# Shaping a minibinder against a tetrahydropyridine dicarboxylate acetyltransferase

A phenylalanine on a loop is the landmark of this site on 2,3,4,5-tetrahydropyridine-2,6-dicarboxylate N-acetyltransferase. The surface around it combines strands bearing tyrosines and methionines with loops bearing histidines.

Target sequence: MAQERFSNWQPPVFDERGMTKWMWMCQHRQNLKLGPLCDIGAFTYINAKEGVEIGERAQIGSHCSIYSVSTIDEKKGRVVIGKNARVGSHSVIMPGVSIGENAVVGAMSFVNADIPAGSVAVGCPARVIKKN

Starting minibinder, 70 residues: GESRVEQVEKLLEKMRREAKEAAEKGDPNAYLAFQLVASYKKLLAMYKKVGADPDDLYNSLKAMYDYLMN

Here is the predicted structure of the unmutated complex.
């Protein structure tokens, strides 16, 4: 949260295996779009094969899994995490999910459906418990 | 055949044992590997709860663990 206030934010640099210096990893990173001032925690894994977009000032906790590819779900493709959205640590975001602007997903949530802008969702499977 | 849940469980146990051996040799990444294993146990439990196939979980676990330990 406080980490993203600095005007000196720079896009991540990935090594040859897709890892950043902050210890989060992205496979197929050519399809990852990051807005400025977003923050992604350590040991978060992103598979961007079908596209992942993470908006300006979005905050993703540690140990999250964000998958744009699934062999199982009827929803396929891009994951979109909106501007200023927050995703708590140890959460799973399934392919095709959109998390709206300013939405909050609680820690340890399994998100297999869209979360409306400004709402709060928690649980496994995640359910909206509050609209803002 | 063996379920994907069972495959992830076996992989986690193998990784725990390897992390233990690495810790005995003073490998600084052993601690991070234990934390990864603990986290993925939580993620697997979520998959079990919703009845989802953990196929992508298996692949991401391998990628992350191999980075730390190989």

All structures and outcomes here are predictions from a modeled interface, not measurements.

At the start, the binder's second helix runs from that phenylalanine, target F43, past target H63 and H90 to a nonpolar patch around F110. Its third helix covers target Y45, Y67, M19 and M25.

## Variant 1

In silico, L32->Y, L36->G and D53->W together should sharply lower affinity. Binder L32 originally rests on target F43, L36 grazes it, and loop residue D53 meets target I72. The variant cannot be placed reliably. Glycine may weaken helix 2, but either new aromatic could also be responsible.

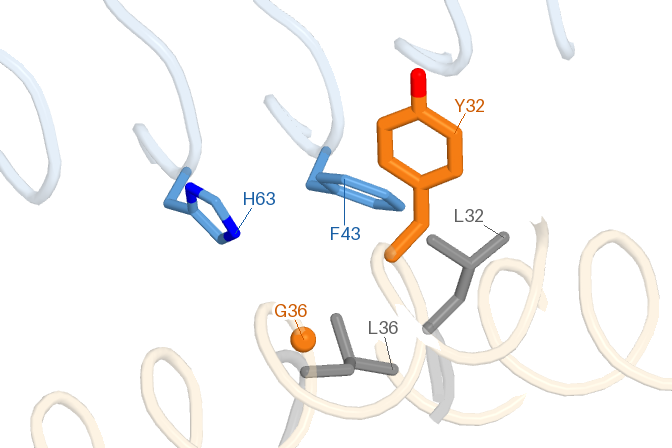
L32->Y and L36->G near target F43 and H63, with old side chains gray, new ones orange and target residues blue. Dashes in these pictures mark polar contacts in a single prediction; only those that persist from model to model count as bonds in the text.

## Variant 2

Introduced into this binder, L32->I and K49->Q are a large predicted setback. On helix 2, I32 still meets target F43, and Q49 adds a hydrogen bond to the backbone of target C124. However, the binder shifts and its L68 leaves target F43, which may outweigh that bond.

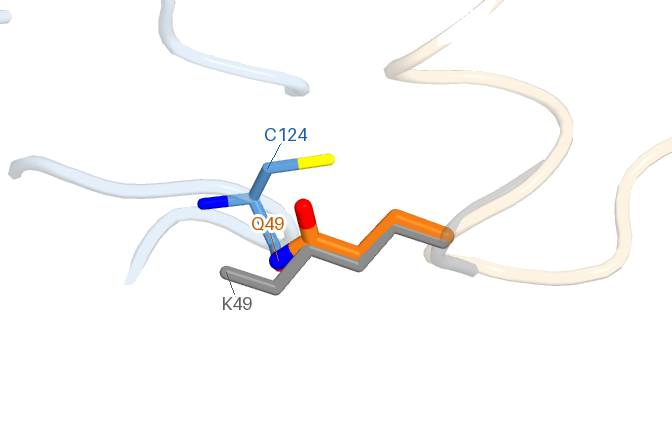
K49->Q beside target C124.

## Variant 3

Following L36->Y and D55->T, the target is expected to be bound far more weakly. Binder L36 only brushes target F43, as D55 on helix 3 does target T71. No dependable pose emerges, and such light contacts do not explain the loss.

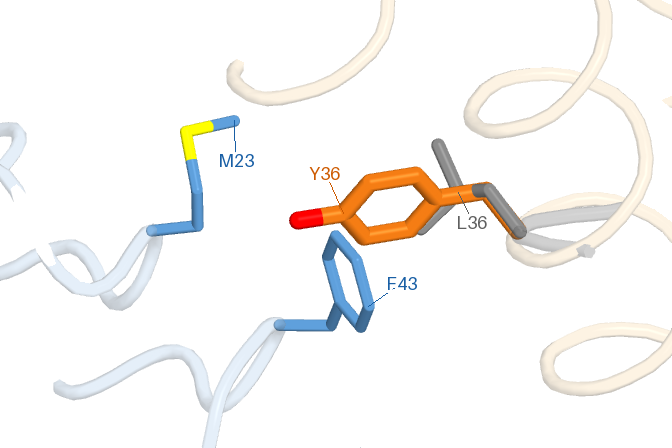
L36->Y near target M23 and F43.

## Variant 4

Here L36->P and D56->F are examined, and predicted binding is enhanced. On helix 3, aspartate meets only target Y67, whereas phenylalanine also reaches M94 and P95, plausibly burying more nonpolar surface. Binder P36 and Q35 settle against target F43 as L32 withdraws, and binder M64 leaves target M19 and M25. Neither substitution earns sole credit, and both are carried forward.

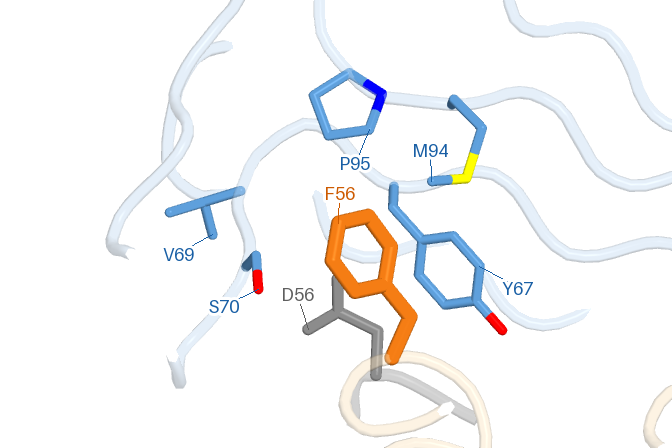
D56->F with target Y67, M94 and P95.

## Variant 5

In silico, A52->L with D55->N should greatly reduce affinity. Binder A52, in a loop, and nearby D55 only skim target F110 and I72, respectively. Leucine might crowd the loop, but there is no trustworthy pose to confirm it.

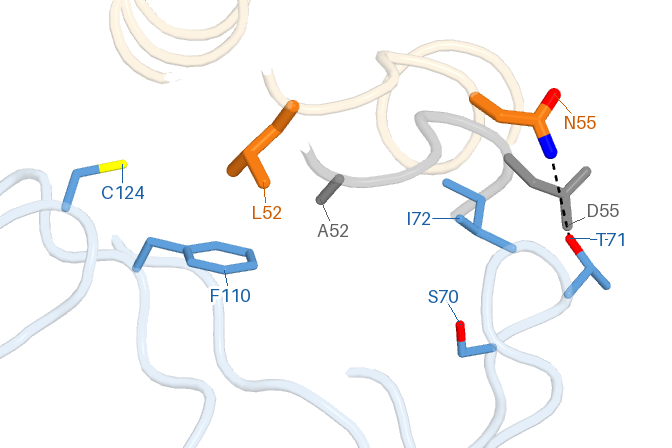
D55->N and A52->L near target I72 and F110.

## Variant 6

Introduced together, S39->T, Y47->W and A63->E are a major setback for modeled binding. Beforehand, binder S39 hydrogen-bonds to target H63 and H90, Y47 lies on target V92 and F110, and A63 sits lightly by target Y45. All three grow, so crowding could explain why no convincing pose results.

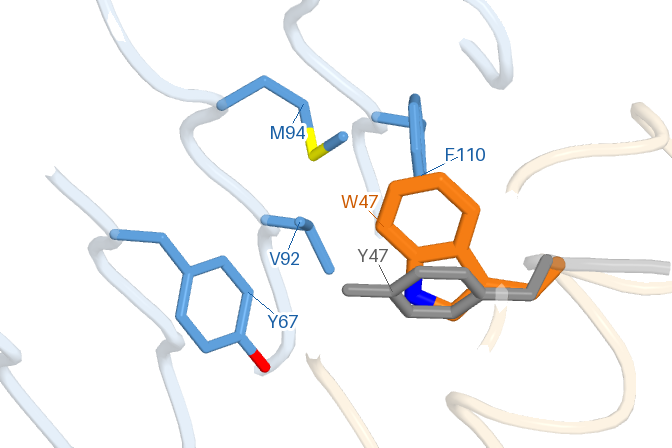
Y47->W laid onto the earlier pose, with target V92 and F110.

## Variant 7

Following V8->I, L32->I and V50->A, binding should be far weaker than with the best design so far. Binder V8 has no steady target contact and L32 has little, but V50 nestles against target F110, C124 and P125. Trimming it is the natural suspect, though the variant's placement is uncertain.

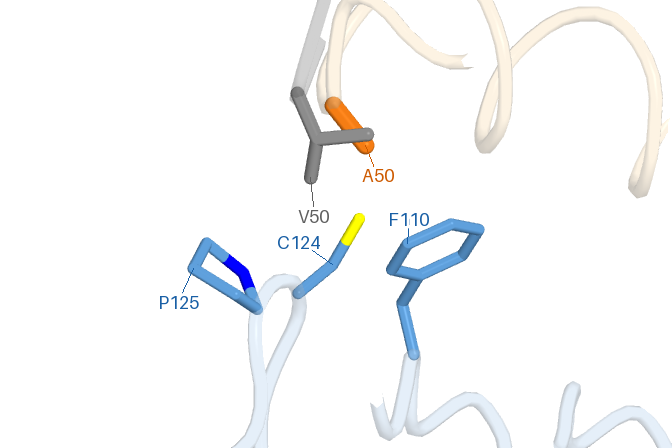
V50->A with target F110, C124 and P125.

## Variant 8

Here L43->Y is examined alone, and predicted binding is greatly diminished. This helix 2 leucine lightly touches target H63, S65, H90 and V92. Tyrosine gives no reliable pose, perhaps because its long, rigid side chain does not fit among them.

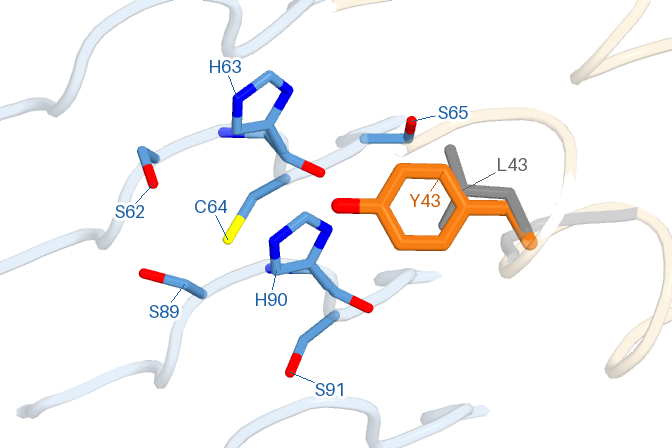
L43->Y laid onto the earlier pose, with target H63, S65 and H90.

## Variant 9

In silico, S39->Q should lower affinity steeply. The binder's serine hydrogen-bonds to target H63 and H90. Glutamine is also polar but probably too long to reproduce that geometry, and the complex no longer models convincingly.

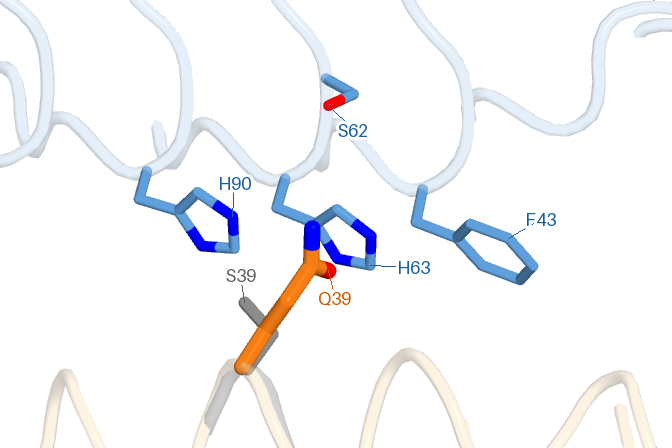
S39->Q laid onto the earlier pose, with target H63 and H90.

## Variant 10

Introduced into helix 2, P36->I and K42->H are a large predicted setback. Each keeps its target partner, F43 and M108 respectively. Elsewhere, binder L32 and K49 gain contacts, while Q35 leaves target F43 and binder Y67 loosens its hold on target D15 and R17. These trades do not clearly explain so large a loss.

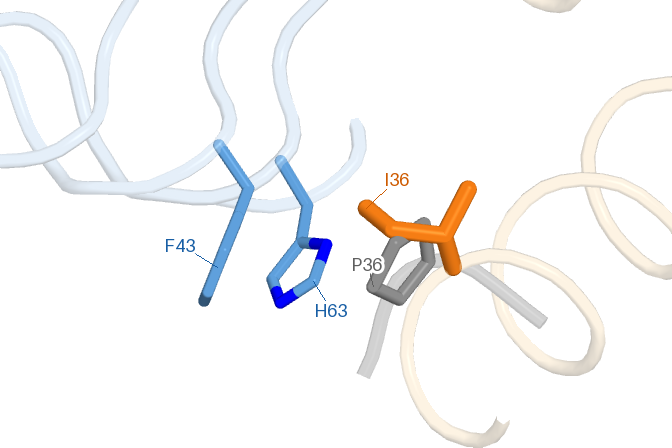
P36->I near target F43 and H63.

## Variant 11

Following M46->R and M64->W, the target should be bound less well. On helix 2, arginine hydrogen-bonds to the backbone of target M108 but gives up methionine's contacts with S109 and F110, and binder K42, Y47 and K49 also lose packing. On helix 3, tryptophan adds target M19 and M25, apparently without compensating.

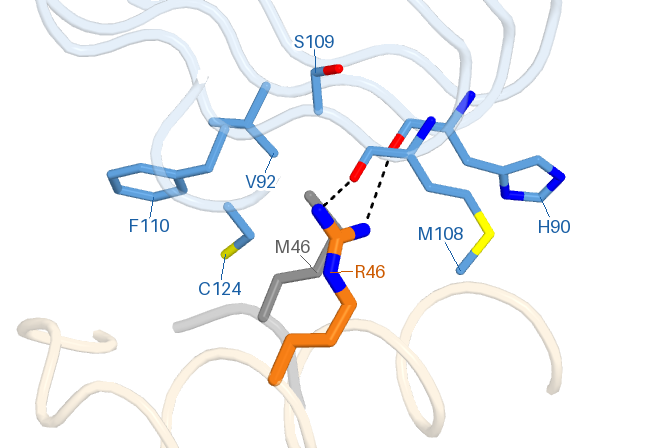
M46->R with target M108, S109, F110 and C124.

## Variant 12

Here S60->L is examined, and computed binding falls sharply. This helix 3 serine sits against target Y45 and Y67, hydrogen-bonding to the latter. Leucine yields no credible pose, and its branched bulk may hold the helix off those rings.

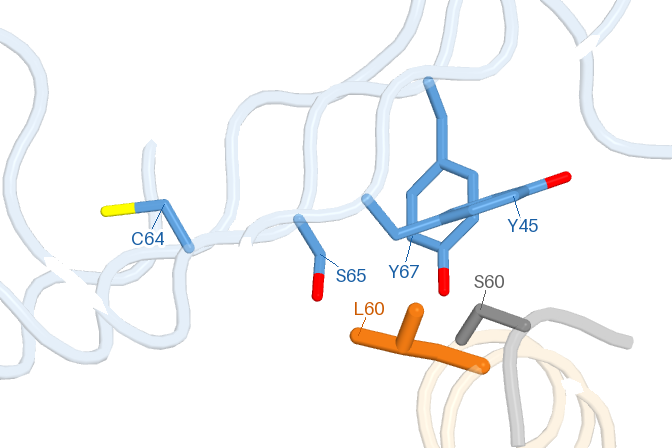
S60->L with target Y45, S65 and Y67.

## Variant 13

In silico, binder Y67->M should weaken affinity severely. The helix 3 tyrosine lies against target D15, R17, M19 and M25, and hydrogen-bonds to D15. Methionine has neither ring nor hydroxyl, a likely reason the binder cannot be docked with confidence.

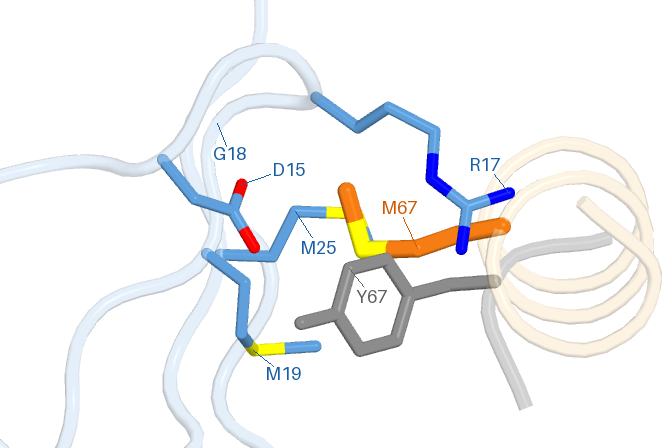
Binder Y67->M laid onto the earlier pose, with target D15, R17, M19 and M25.

## Variant 14

Introduced near the end of helix 3, L68->R is a major predicted setback. Leucine only grazes target M23, yet arginine leaves the pose unresolved. A charge may be unwelcome beside this nonpolar surface.

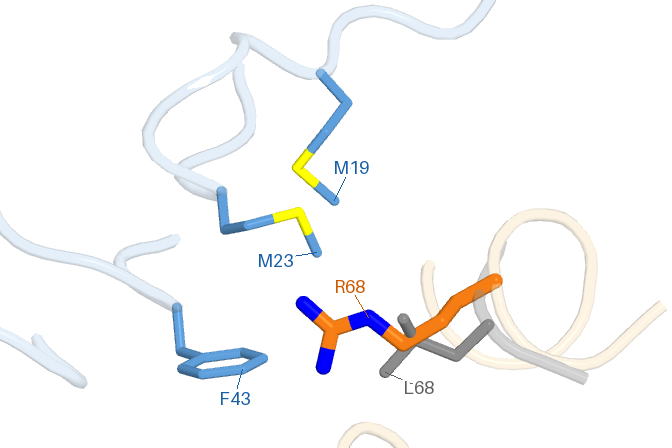
L68->R laid onto the earlier pose, with target M19, M23 and F43.

## Variant 15

Following D27->S, P36->L and S60->A, the target should be bound far better than by the best design so far. Binder position 27, in a loop, makes no steady contact either way. The restored L36 keeps proline's contact with target F43 and probably suits the helix better. Binder A60 stays on target Y45 but forfeits serine's hydrogen bond to target Y67.

That tyrosine instead engages binder Y47 and the F56 backbone, while binder K49 bonds to the backbone of target C124 and S39 leaves target H63. The helices may simply seat better, though no single substitution can be credited. All three are carried forward.

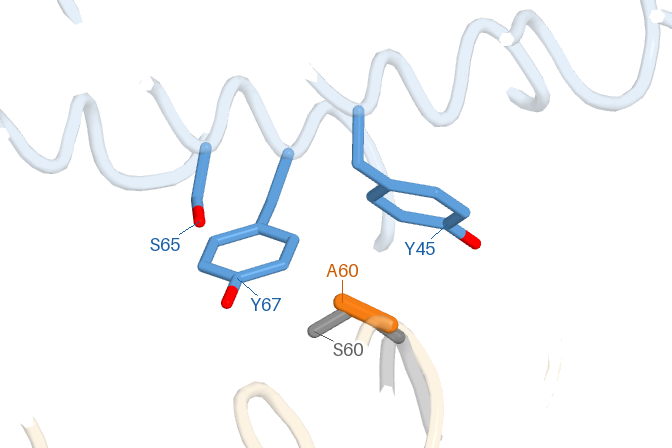
S60->A with target Y45, S65 and Y67.

## Variant 16

Here L43->H is examined, and predicted binding is enhanced. Where leucine scarcely reaches target H90, histidine lies against both H63 and H90 and hydrogen-bonds to H90. Binder Y40 also gains a bond to target S65, though M46 leaves target S109. A compact polar ring seems to fit where the larger tyrosine does not, and it is kept.

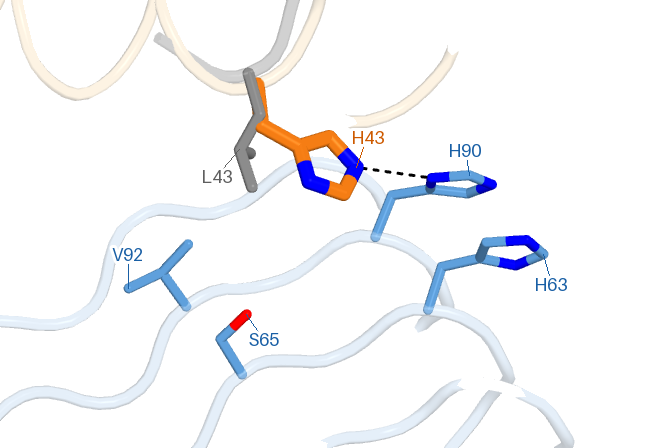
L43->H with target H63, S65, H90 and V92.

## Variant 17

In silico, D53->N with A60->K should leave affinity about unchanged. Binder N53 replaces a glancing contact with target I72 by a hydrogen bond to target D73. Binder K60 keeps target Y45 and bonds to target S65 and the H63 and C64 backbones, so a flexible chain apparently finds room that leucine cannot. Desolvating its charge and losing binder Y40's bond to S65 may cancel the gains. Neither substitution is kept.

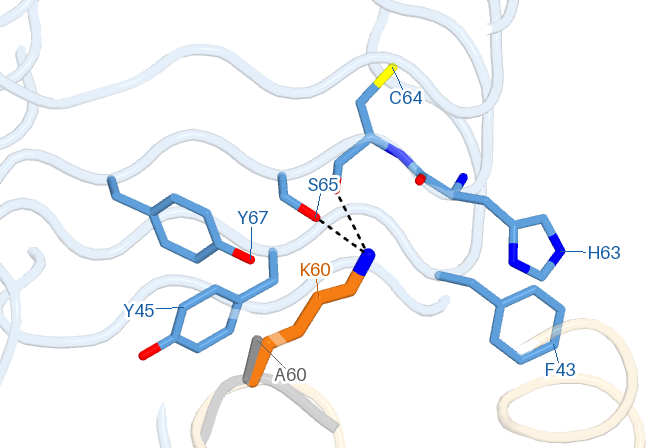
A60->K with target Y45, H63, C64 and S65.

## Variant 18

Introduced into this binder, L36->E and L68->K are a large setback for predicted binding. Binder L36 rests on target F43, and L68 skims target M23 and F43, but neither replacement holds a steady contact. Binder H43 also loses target H90. Charged groups probably make poor partners for this nonpolar patch.

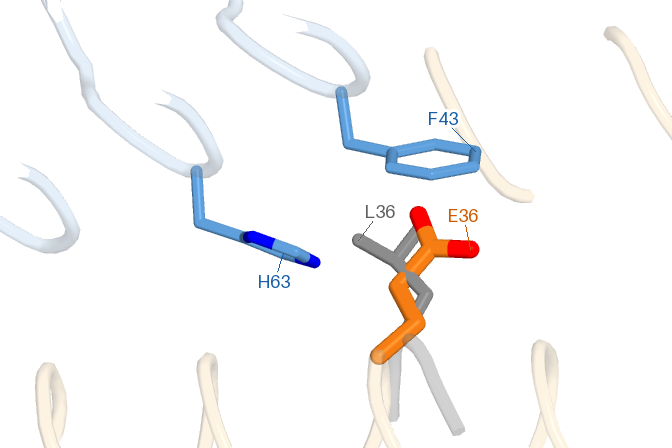
L36->E near target F43 and H63.

## The resulting design

The best design overall is variant 16, which differs from the start by D27->S, L43->H, D56->F and S60->A. It is predicted to bind far better than the start, with a confidently modeled interface.

Final sequence: GESRVEQVEKLLEKMRREAKEAAEKGSPNAYLAFQLVASYKKHLAMYKKVGADPDFLYNALKAMYDYLMN

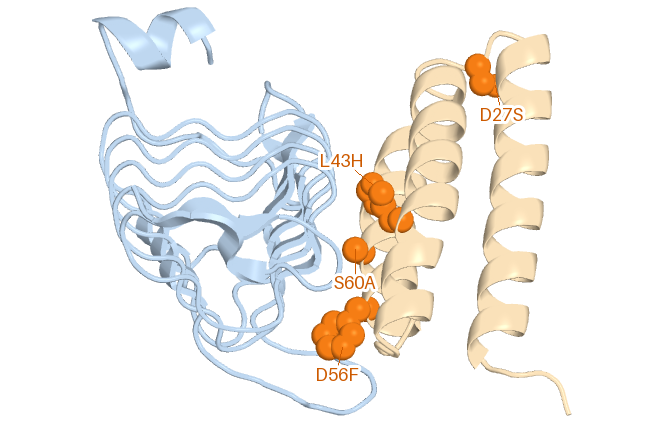
The final complex, with the target pale blue, the binder pale orange and side chains that differ from the start as orange spheres.

## What this target wants

The predictions favor nonpolar packing on either side of a polar center. Binder L32, L36 and M64 cover target F43, while binder M46, Y47, V50 and A52 surround target F110. Between them, histidine at binder position 43 pairs with target H90, the only gain isolated to one substitution, and binder Y40 bonds to target S65.

On helix 3, the models favor phenylalanine at 56 for target Y67, M94 and P95, and tyrosine at 67 for the region around target D15. Alanine suits binder position 60, although lysine is tolerated alongside N53.

The predictions argue against glutamine at binder position 39, tyrosine at 43, leucine at 60, methionine at 67 and arginine at 68. Charges at 36 and 46 also look unfavorable, though they appear only alongside other substitutions. An added hydrogen bond is no assurance of better predicted binding when packing is lost elsewhere.